Side-chain swaps in a minibinder against a DUF2383 domain-containing protein

The target is a DUF2383 domain-containing protein from a Gammaproteobacteria bacterium, possibly a single domain of the full protein. Its site is a helical surface that mixes polar, charged and hydrophobic side chains. The binder is a helical protein of 94 residues.

Target sequence: MSEKDIDMIERVIHINKDASQFFKAIQQSAESFELKGRMAALYEIHRNIVQNLKMHLTLKENKDQHTLEDELKVAKNDEIFNECFTKLNAQNDHELIGQIEAAEDQCEGMIKNMVKDSEVLKSTKEVIARQMLYLKKSFEYFKSLKSI

Starting binder sequence: MLDALRDVMDRLRDALDAIGRVIDRVEPTPEEEARIEAALDFLDEARAILDDIGDDGSDDDDELLDLYERAQQYLNELNMLLYALEYRVERARQ

Here is the predicted structure of the unmutated complex.
């Protein structure tokens, strides 16, 4: 795995780490039981992607966990995260959940395009694609609970 | 790696236990029952795999990583299910 492959995985980690922190903040400030539960679900989806990719780097690339965490701490907000999640302006919970659904769809698409256009190994693209499939499956289940 | 996997499996067991307590008060749909059953089947599969690995340690990091990711998927789905079931309990009390 080259430095370009590691940098791509770390970028995807950074996007999902920012998203998880964003949803955690909303969850902590929410007053309704339903909004808290929904934001907690979104937090966990993105946190799991972060943990999966971190585990991949530590096991497959012999990256020390402490060094990896230090590298990720200096990362700045990614353009993709900012474009997808920081423009929400909903006036109520229903509208907010709908805007988040659109933002998640956009974010998934932008990550897939970023990876598709990159010079990383096919195996690296497959690792990231597996996380995007996880995101898609989890998000479809999240949307199915909406009609309860 | 083994410690992380065991931790996720413990959390999965805890989620199933919490769901078990809630379904005494609200009946799950057939789809929800199928998700619970699939998670129980996965937990049995994962424990059997870990028993085969034993104290020799893993000689296949890809297998352990796959198991870890599958465990996280089930845990995430069960946590969402638990929230949905708890919401139905809360609504019924109102």
């Amino acid at each position: 795995m080259s430095e370009k492959d590691i940098d791509m995985i770390e970028r995807v980690i950074h996007i999902n780490k920012d998203a998880s922190q964003f949803f955690k903040a909303i969850q902590q400030s929410a007053e309704s039981f339903e909004l808290k539960g929904r934001m907690a679900a979104l937090y966990e989806i993105h946190r799991n992607i972060v943990q999966n990719l971190k585990m991949h780097l530590t096991l497959k690339e012999n990256k020390d966990q402490h060094t990896l965490e230090d590298e990720l701490k200096v990362a700045k907000n990614d353009e993709i995260f900012n474009e997808c999640f920081t423009k929400l302006n909903a006036q109520n919970d229903h509208e907010l959940i709908g805007q988040i659904e659109a933002a998640e769809d956009q974010c998934e698409g932008m990550i897939k395009n970023m990876v598709k256009d990159s010079e990383v190994l096919k195996s690296t693209k497959e690792v990231i694609a597996r996380q995007m499939l996880y995101l898609k499956k989890s998000f479809e289940y999240f949307k199915s609970l909406k009609s309860i | 790696m083994l410690d992380a996997l065991r931790d996720v499996m413990d959390r999965l067991r805890d989620a199933l236990d919490a769901i078990g307590r809630v379904i005494d008060r609200v009946e799950p749909t057939p789809e929800e029952e199928a998700r619970i059953e699939a998670a129980l089947d996965f937990l049995d599969e994962a424990r059997a795999i870990l028993d085969d690995i034993g104290d020799d340690g893993s000689d296949d990091d890809d297998e352990l990583l796959d198991l870890y990711e599958r465990a996280q998927q089930y845990l995430n789905e069960l946590n969402m299910l638990l929230y949905a079931l708890e919401y139905r309990v809360e609504r019924a009390r109102q």

All structures, and every gain, loss or tie in affinity, are computed rather than measured. Each mutant is made from and compared with the working design, the best binder so far. Swaps always refer to the binder, and target residues are labelled as such.

1. R91N replaces a helix 3 arginine that has no steady contact with the target. Next to the starting design, the mutant is predicted to bind worse. It has no reliable modelled pose, and the starting contacts do not explain the loss.

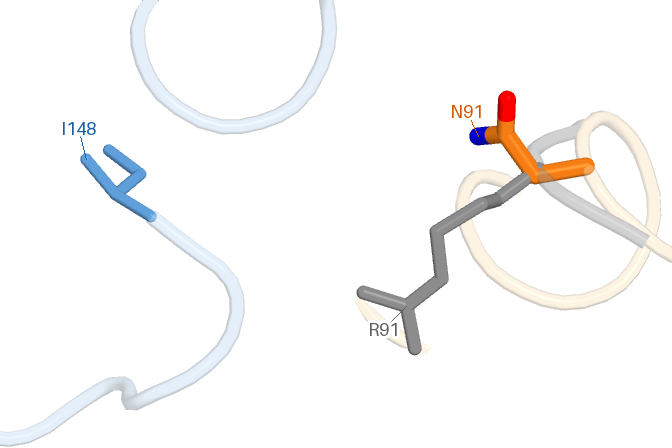
R91N near target I148, with the old side chain gray, the new one orange and target residues blue. Only one of the repeated predictions is pictured each time, with dashes for its possible hydrogen bonds; the text goes by what most predictions agree on, which may be fewer bonds.

2. R11V+E69S+Q73E+E77W alters helices 1 and 3. Binder R11 lies near the like-charged target R47, E69 forms a salt bridge with target R130, Q73 hydrogen-bonds to target S138, and E77 rests against target Y141. The swaps leave a far weaker predicted binder, which cannot be placed with confidence. Losing the salt bridge may outweigh any relief of charge repulsion, though no swap is isolated.

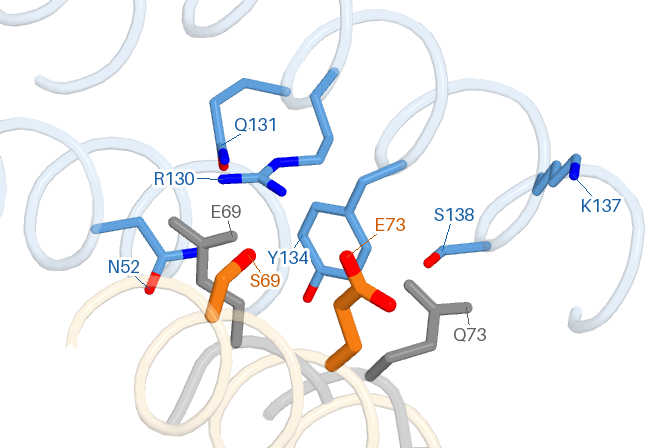
E69S and Q73E with target N52, R130, Q131, Y134, K137 and S138.

3. In R35M+D62T+N76S+A84L, the original R35 on helix 2 touches target Y141. On helix 3, D62 pairs with target K60, N76 hydrogen-bonds to target S138, and A84 grazes target L145. Predicted affinity is diminished versus the working design. The pose is uncertain, but the loss of a charge pair and a shorter hydrogen-bonding side chain could both contribute.

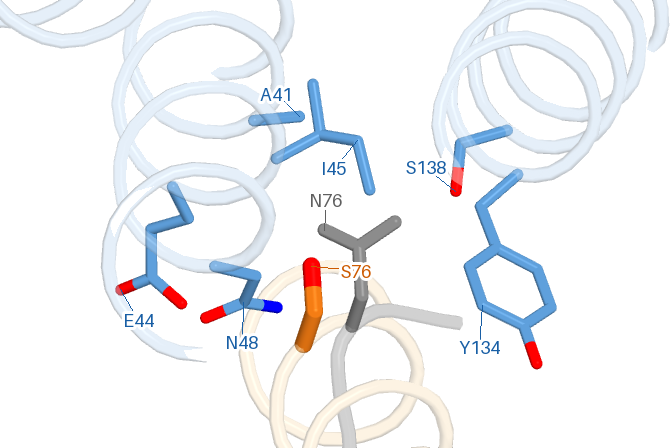
N76S with target A41, E44, I45, N48, Y134 and S138.

4. E69D shortens the helix 3 glutamate that touches target N52, pairs with target R130 and hydrogen-bonds to target Q131. Relative to the working design, computed affinity is lowered, and no clear pose emerges. Since aspartate keeps the charge, the position probably needs glutamate's reach or its greater preference for helices.

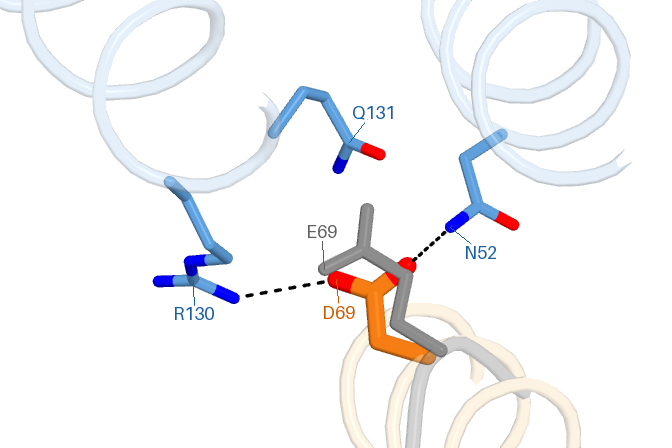
E69D with target N52, R130 and Q131.

5. M1A+L65F changes the N-terminal methionine, which lies against target M55 and L59, and a helix 3 leucine that contacts target M55 and H56. Predicted affinity goes up, and both swaps enter the working design. Binder A1 still touches target L59, while F65 spans target N52, M55, H56, L59 and V127. The larger ring plausibly fills this partly hydrophobic patch better, although neither swap is tested alone.

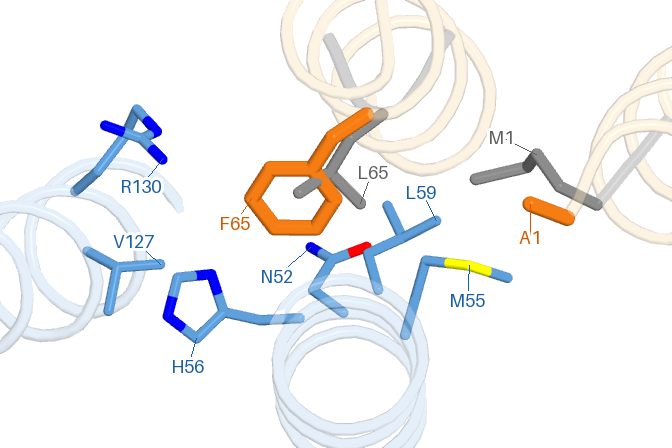
L65F and M1A with target N52, M55, H56, L59, V127 and R130.

6. E69D+N76K+Y83H+R88K lies wholly on helix 3. Binder E69 pairs with target R130, N76 bonds to target S138, Y83 covers target F33, E34 and G37, and R88 has no steady partner. The mutant is predicted to bind far worse than the working design and has no dependable pose. E69D, already unfavorable alone, probably accounts for part of the drop.

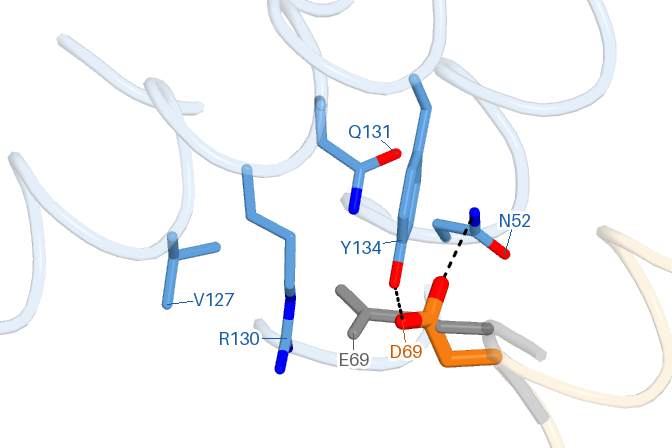
E69D with target N52, V127, R130, Q131 and Y134.

7. Y83H alone replaces the tyrosine that covers target F33, E34 and G37 and hydrogen-bonds to the backbone of target E34. The swap leaves an about equally good predicted binder and is not carried forward. Binder H83 only brushes target I148, and A1 loses target L59. The tyrosine's contacts therefore seem dispensable in this background.

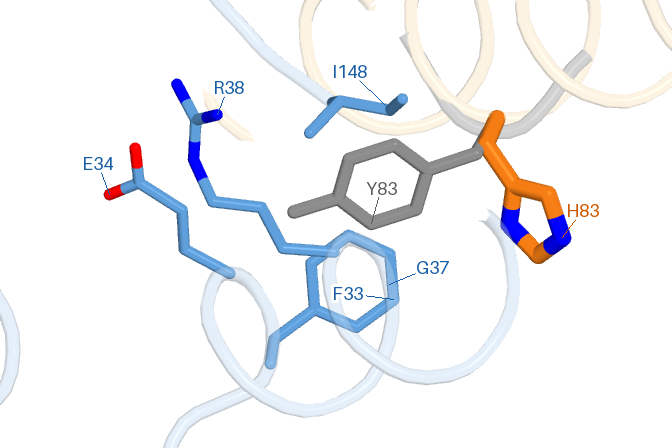
Y83H with target F33, E34, G37, R38 and I148.

8. E77M replaces the helix 3 glutamate resting against target Y141. Predicted affinity is greatly diminished versus the working design. Binder M77 hardly reaches that ring, while Q72 and Q73 lose hydrogen bonds to target N48 and S138, respectively. The swap may disturb how the helix sits, with little hydrophobic contact in return.

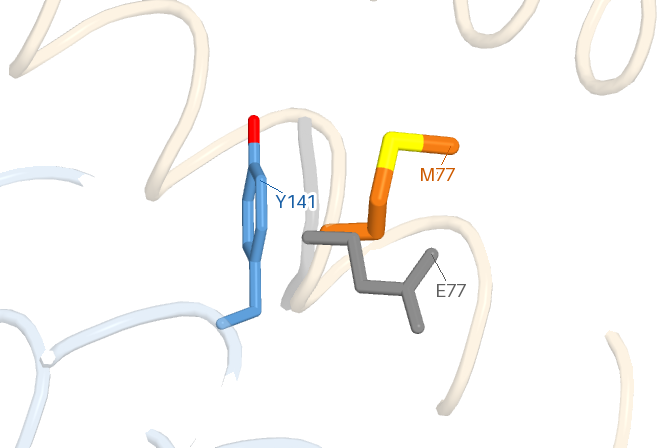
E77M with target Y141.

9. E69D+L81V+Y83D+E86D shortens four helix 3 side chains. Binder E69 pairs with target R130, Y83 covers the patch around target F33, and L81 and E86 skim target Y141 and F33, respectively. Computed affinity is sharply lowered, and the pose is unresolved. Beyond the cost of E69D, the added aspartates and valine may destabilize the helix.

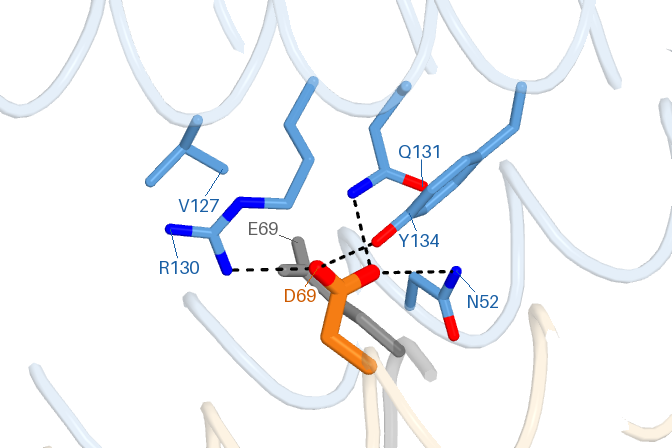
E69D with target N52, V127, R130, Q131 and Y134.

10. R11D+Y68P+E77L+A84S changes the arginine near target R47 and three helix 3 residues. Binder Y68 lies against target N52 and M55, E77 against target Y141, and A84 against target L145. Predicted affinity falls steeply, with no trustworthy pose. Proline lacks the backbone hydrogen-bond donor a helix needs, making it one likely cause.

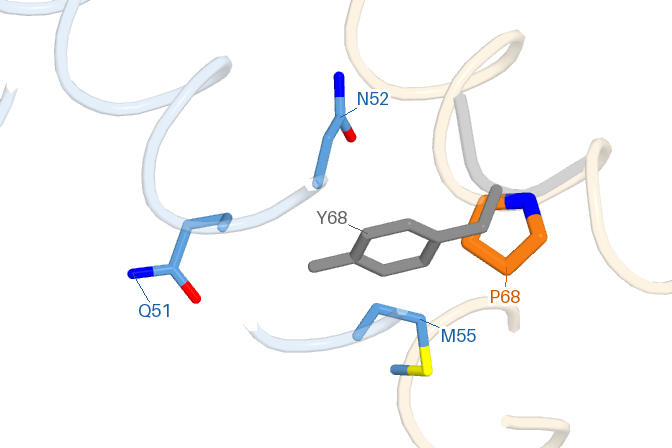
Y68P, laid onto the working design's pose, with target Q51, N52 and M55.

11. E69T+Q73E+Y83L+Y87V alters the helix 3 partners of target R130 and S138, along with two tyrosines that contact target F33. Next to the working design, the mutant is expected to bind far worse. Its contacts cannot be assigned reliably, but threonine cannot preserve the salt bridge, which may explain part of the loss.

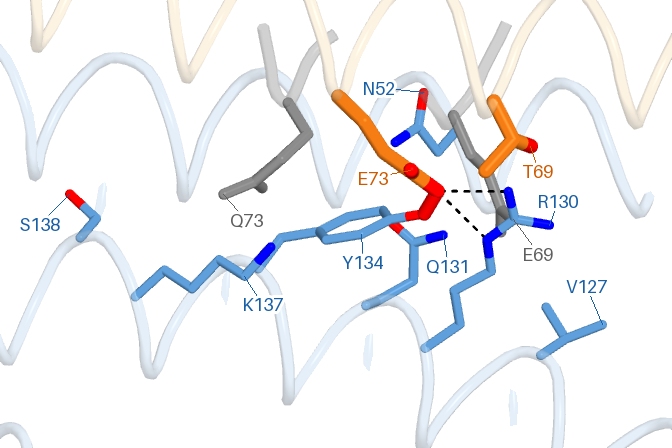
E69T and Q73E with target N52, V127, R130, Q131, Y134, K137 and S138.

12. E31R+N79Q changes a helix 2 glutamate that grazes target Y141 and a helix 3 asparagine with no steady contact. The pair leaves a weaker predicted binder. Binder Q79 reaches target E44, but R31 finds no partner, R35 leaves target Y141, E69 leaves target N52, and Q72 loses its backbone hydrogen bond with target N48. Together these shifts may outweigh the added contact.

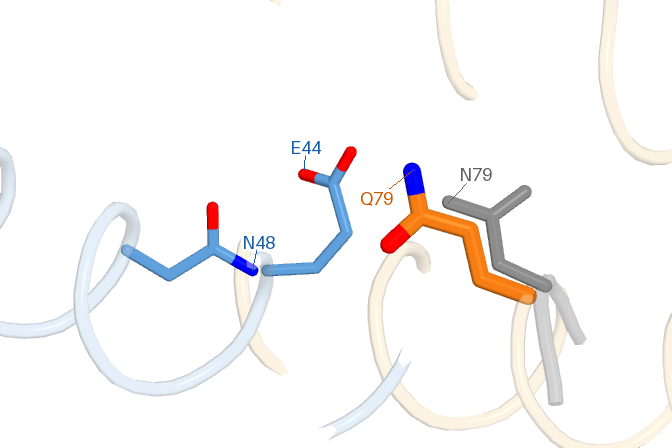
N79Q with target E44 and N48.

13. In A1L+Y68N+R70L+Y87Q, the original A1 touches target L59. On helix 3, Y68 contacts target N52 and M55, Y87 contacts target F33, and R70 has no steady partner. Predicted affinity is much diminished versus the working design, and no convincing pose is found. Trading two aromatic rings for small amides may remove useful packing.

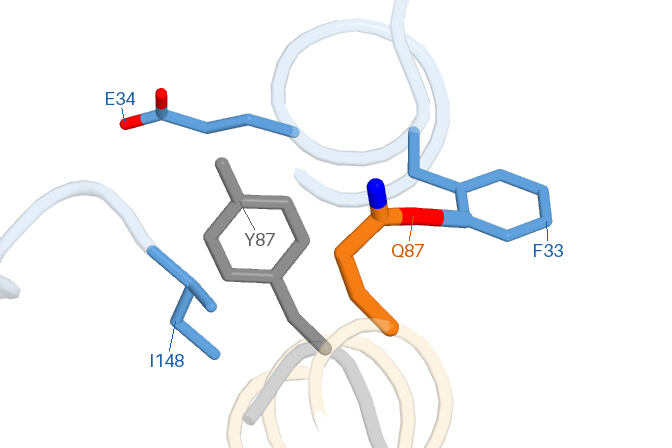
Y87Q with target F33, E34 and I148.

14. R35E+Q94A reverses the charge of the helix 2 residue lying against target Y141 and trims the C-terminal residue, which has no steady contact. Computed affinity is lowered. Neither new side chain engages the target. Binder E77 gains a salt bridge to target K137, but Q72 and Q73 lose hydrogen bonds to target N48 and S138, suggesting an indirect effect on helix 3.

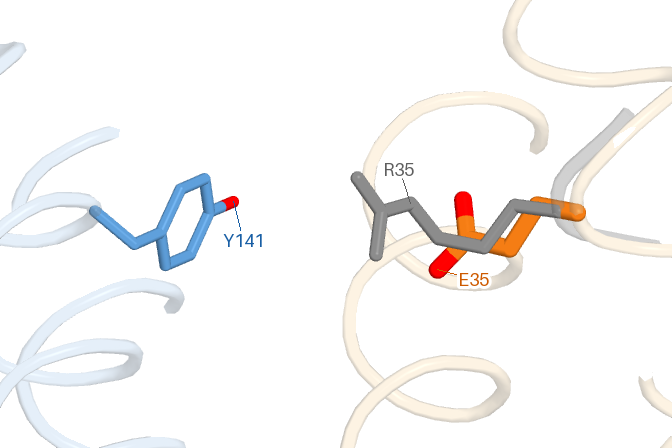
R35E with target Y141.

15. D3E+Y68F lengthens a helix 1 residue with no steady contact and removes the hydroxyl from the tyrosine beside target N52 and M55. Predicted affinity drops sharply. Binder F68 keeps both neighbors and adds target Q51, while E3 stays unengaged. Elsewhere, binder A1, E69 and Q72 lose interactions, but the contacts do not clearly explain so large a drop.

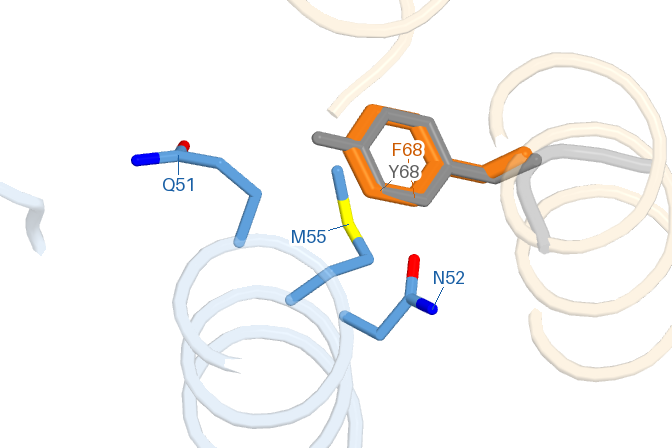
Y68F with target Q51, N52 and M55.

16. A4L+E31R+Y83H+Y87A spans all three helices. Binder A4 and E31 graze target M55 and Y141, respectively, and both tyrosines contact target F33. The mutant is predicted to bind better and becomes the working design. Binder H83 hydrogen-bonds to target Y141 and the backbone of target F33, and A87 still touches target F33. Binder L4 only brushes target M55, and R31 has no steady partner. Nearby, binder A84 meets target Y141 and E77 pairs with target K137. Since Y83H alone is neutral, the gain seems to need one or more of the other swaps, perhaps to let the histidine settle differently.

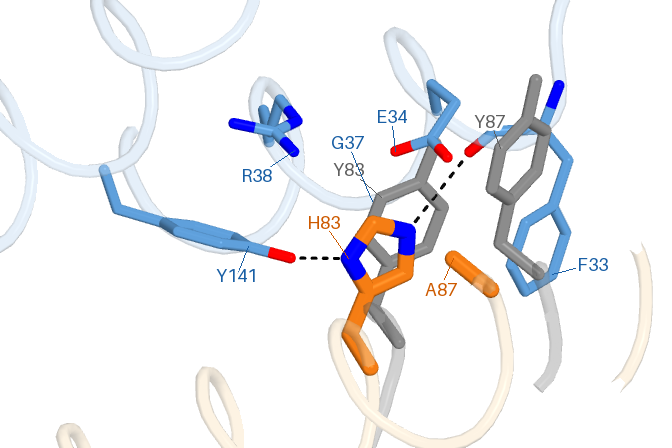
Y83H and Y87A with target F33, E34, G37, R38 and Y141.

17. N79Q adds one methylene to the helix 3 asparagine, which still has no steady contact. The swap leaves a stronger predicted binder and is carried forward. Binder Q79 lies against target E44 and hydrogen-bonds to target N48, which also gains a bond from binder R11. Longer reach probably helps, but its value appears to depend on context: in mutant 12, the same glutamine does not form this bond.

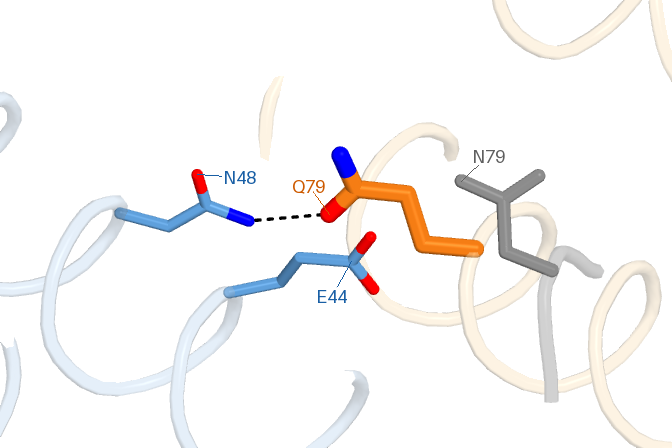
N79Q with target E44 and N48.

18. A1E+L4E+N76S+M80E changes two N-terminal residues that touch target M55 and two residues on helix 3. Binder N76 contacts target I45 and bonds to target N48, while M80 lies against target K137, S138 and Y141. Relative to the working design, computed affinity is greatly lowered. Binder E1 and S76 make only glancing contacts, E4 stays against target M55, and E80 bonds to target S138 while sitting against target A41 and Y141. Placing charges on nonpolar surfaces is probably costly, although the four effects cannot be separated.

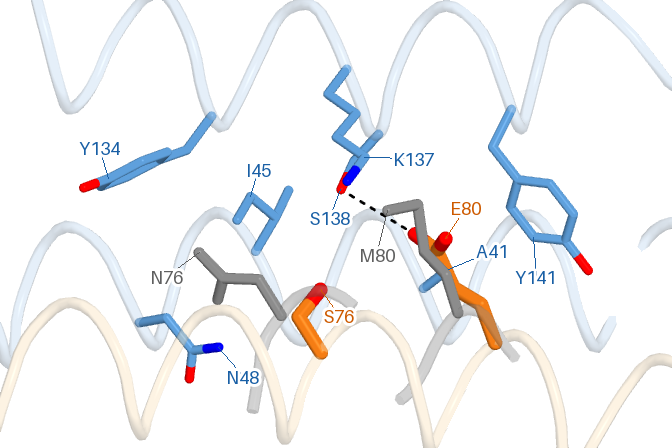
M80E and N76S with target A41, I45, N48, Y134, K137, S138 and Y141.

The best design is mutant 17, which carries M1A+A4L+E31R+L65F+N79Q+Y83H+Y87A. It is predicted to bind far better than the start, with a confidently modelled interface.

Final binder sequence: ALDLLRDVMDRLRDALDAIGRVIDRVEPTPREEARIEAALDFLDEARAILDDIGDDGSDDDDELFDLYERAQQYLNELQMLLHALEARVERARQ

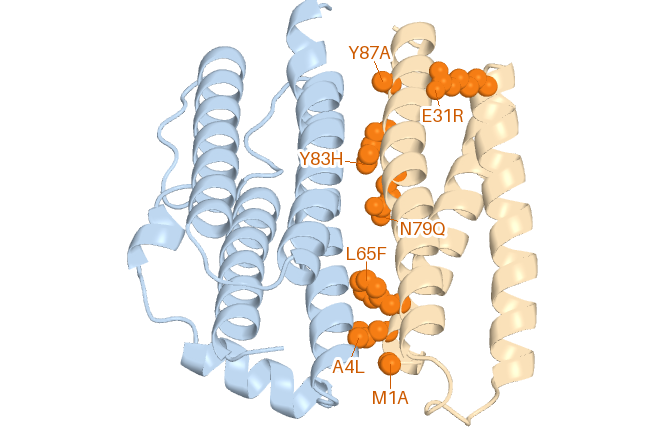
The final complex, with the target pale blue, the binder pale orange and side chains that differ from the start as orange spheres.

The predictions favor an interface carried by binder helix 3, with hydrophobic packing at one end. There, binder F65 and Y68, supported by the nonpolar A1 and L4, cover the patch around target M55 and L59, while D62 pairs with target K60. In the middle, they favor polar side chains with enough reach: glutamate at binder position 69 for target R130, and amides at positions 72, 73, 76 and 79 for the surface around target N48, N52 and Y134. Farther along, they favor keeping binder E77 and M80 near target Y141. Histidine at binder position 83, which bonds to target E44 in the final model, is favored in combination with other swaps, including alanine at 87.

Among single swaps, the predictions disfavor E69D, E77M and R91N, the last removing an arginine that pairs with target E34 in the final model. Combined swaps argue, less directly, against replacing binder Y68 or N76, putting proline in helix 3, and adding acidic side chains at the nonpolar binder positions 1, 4 and 80.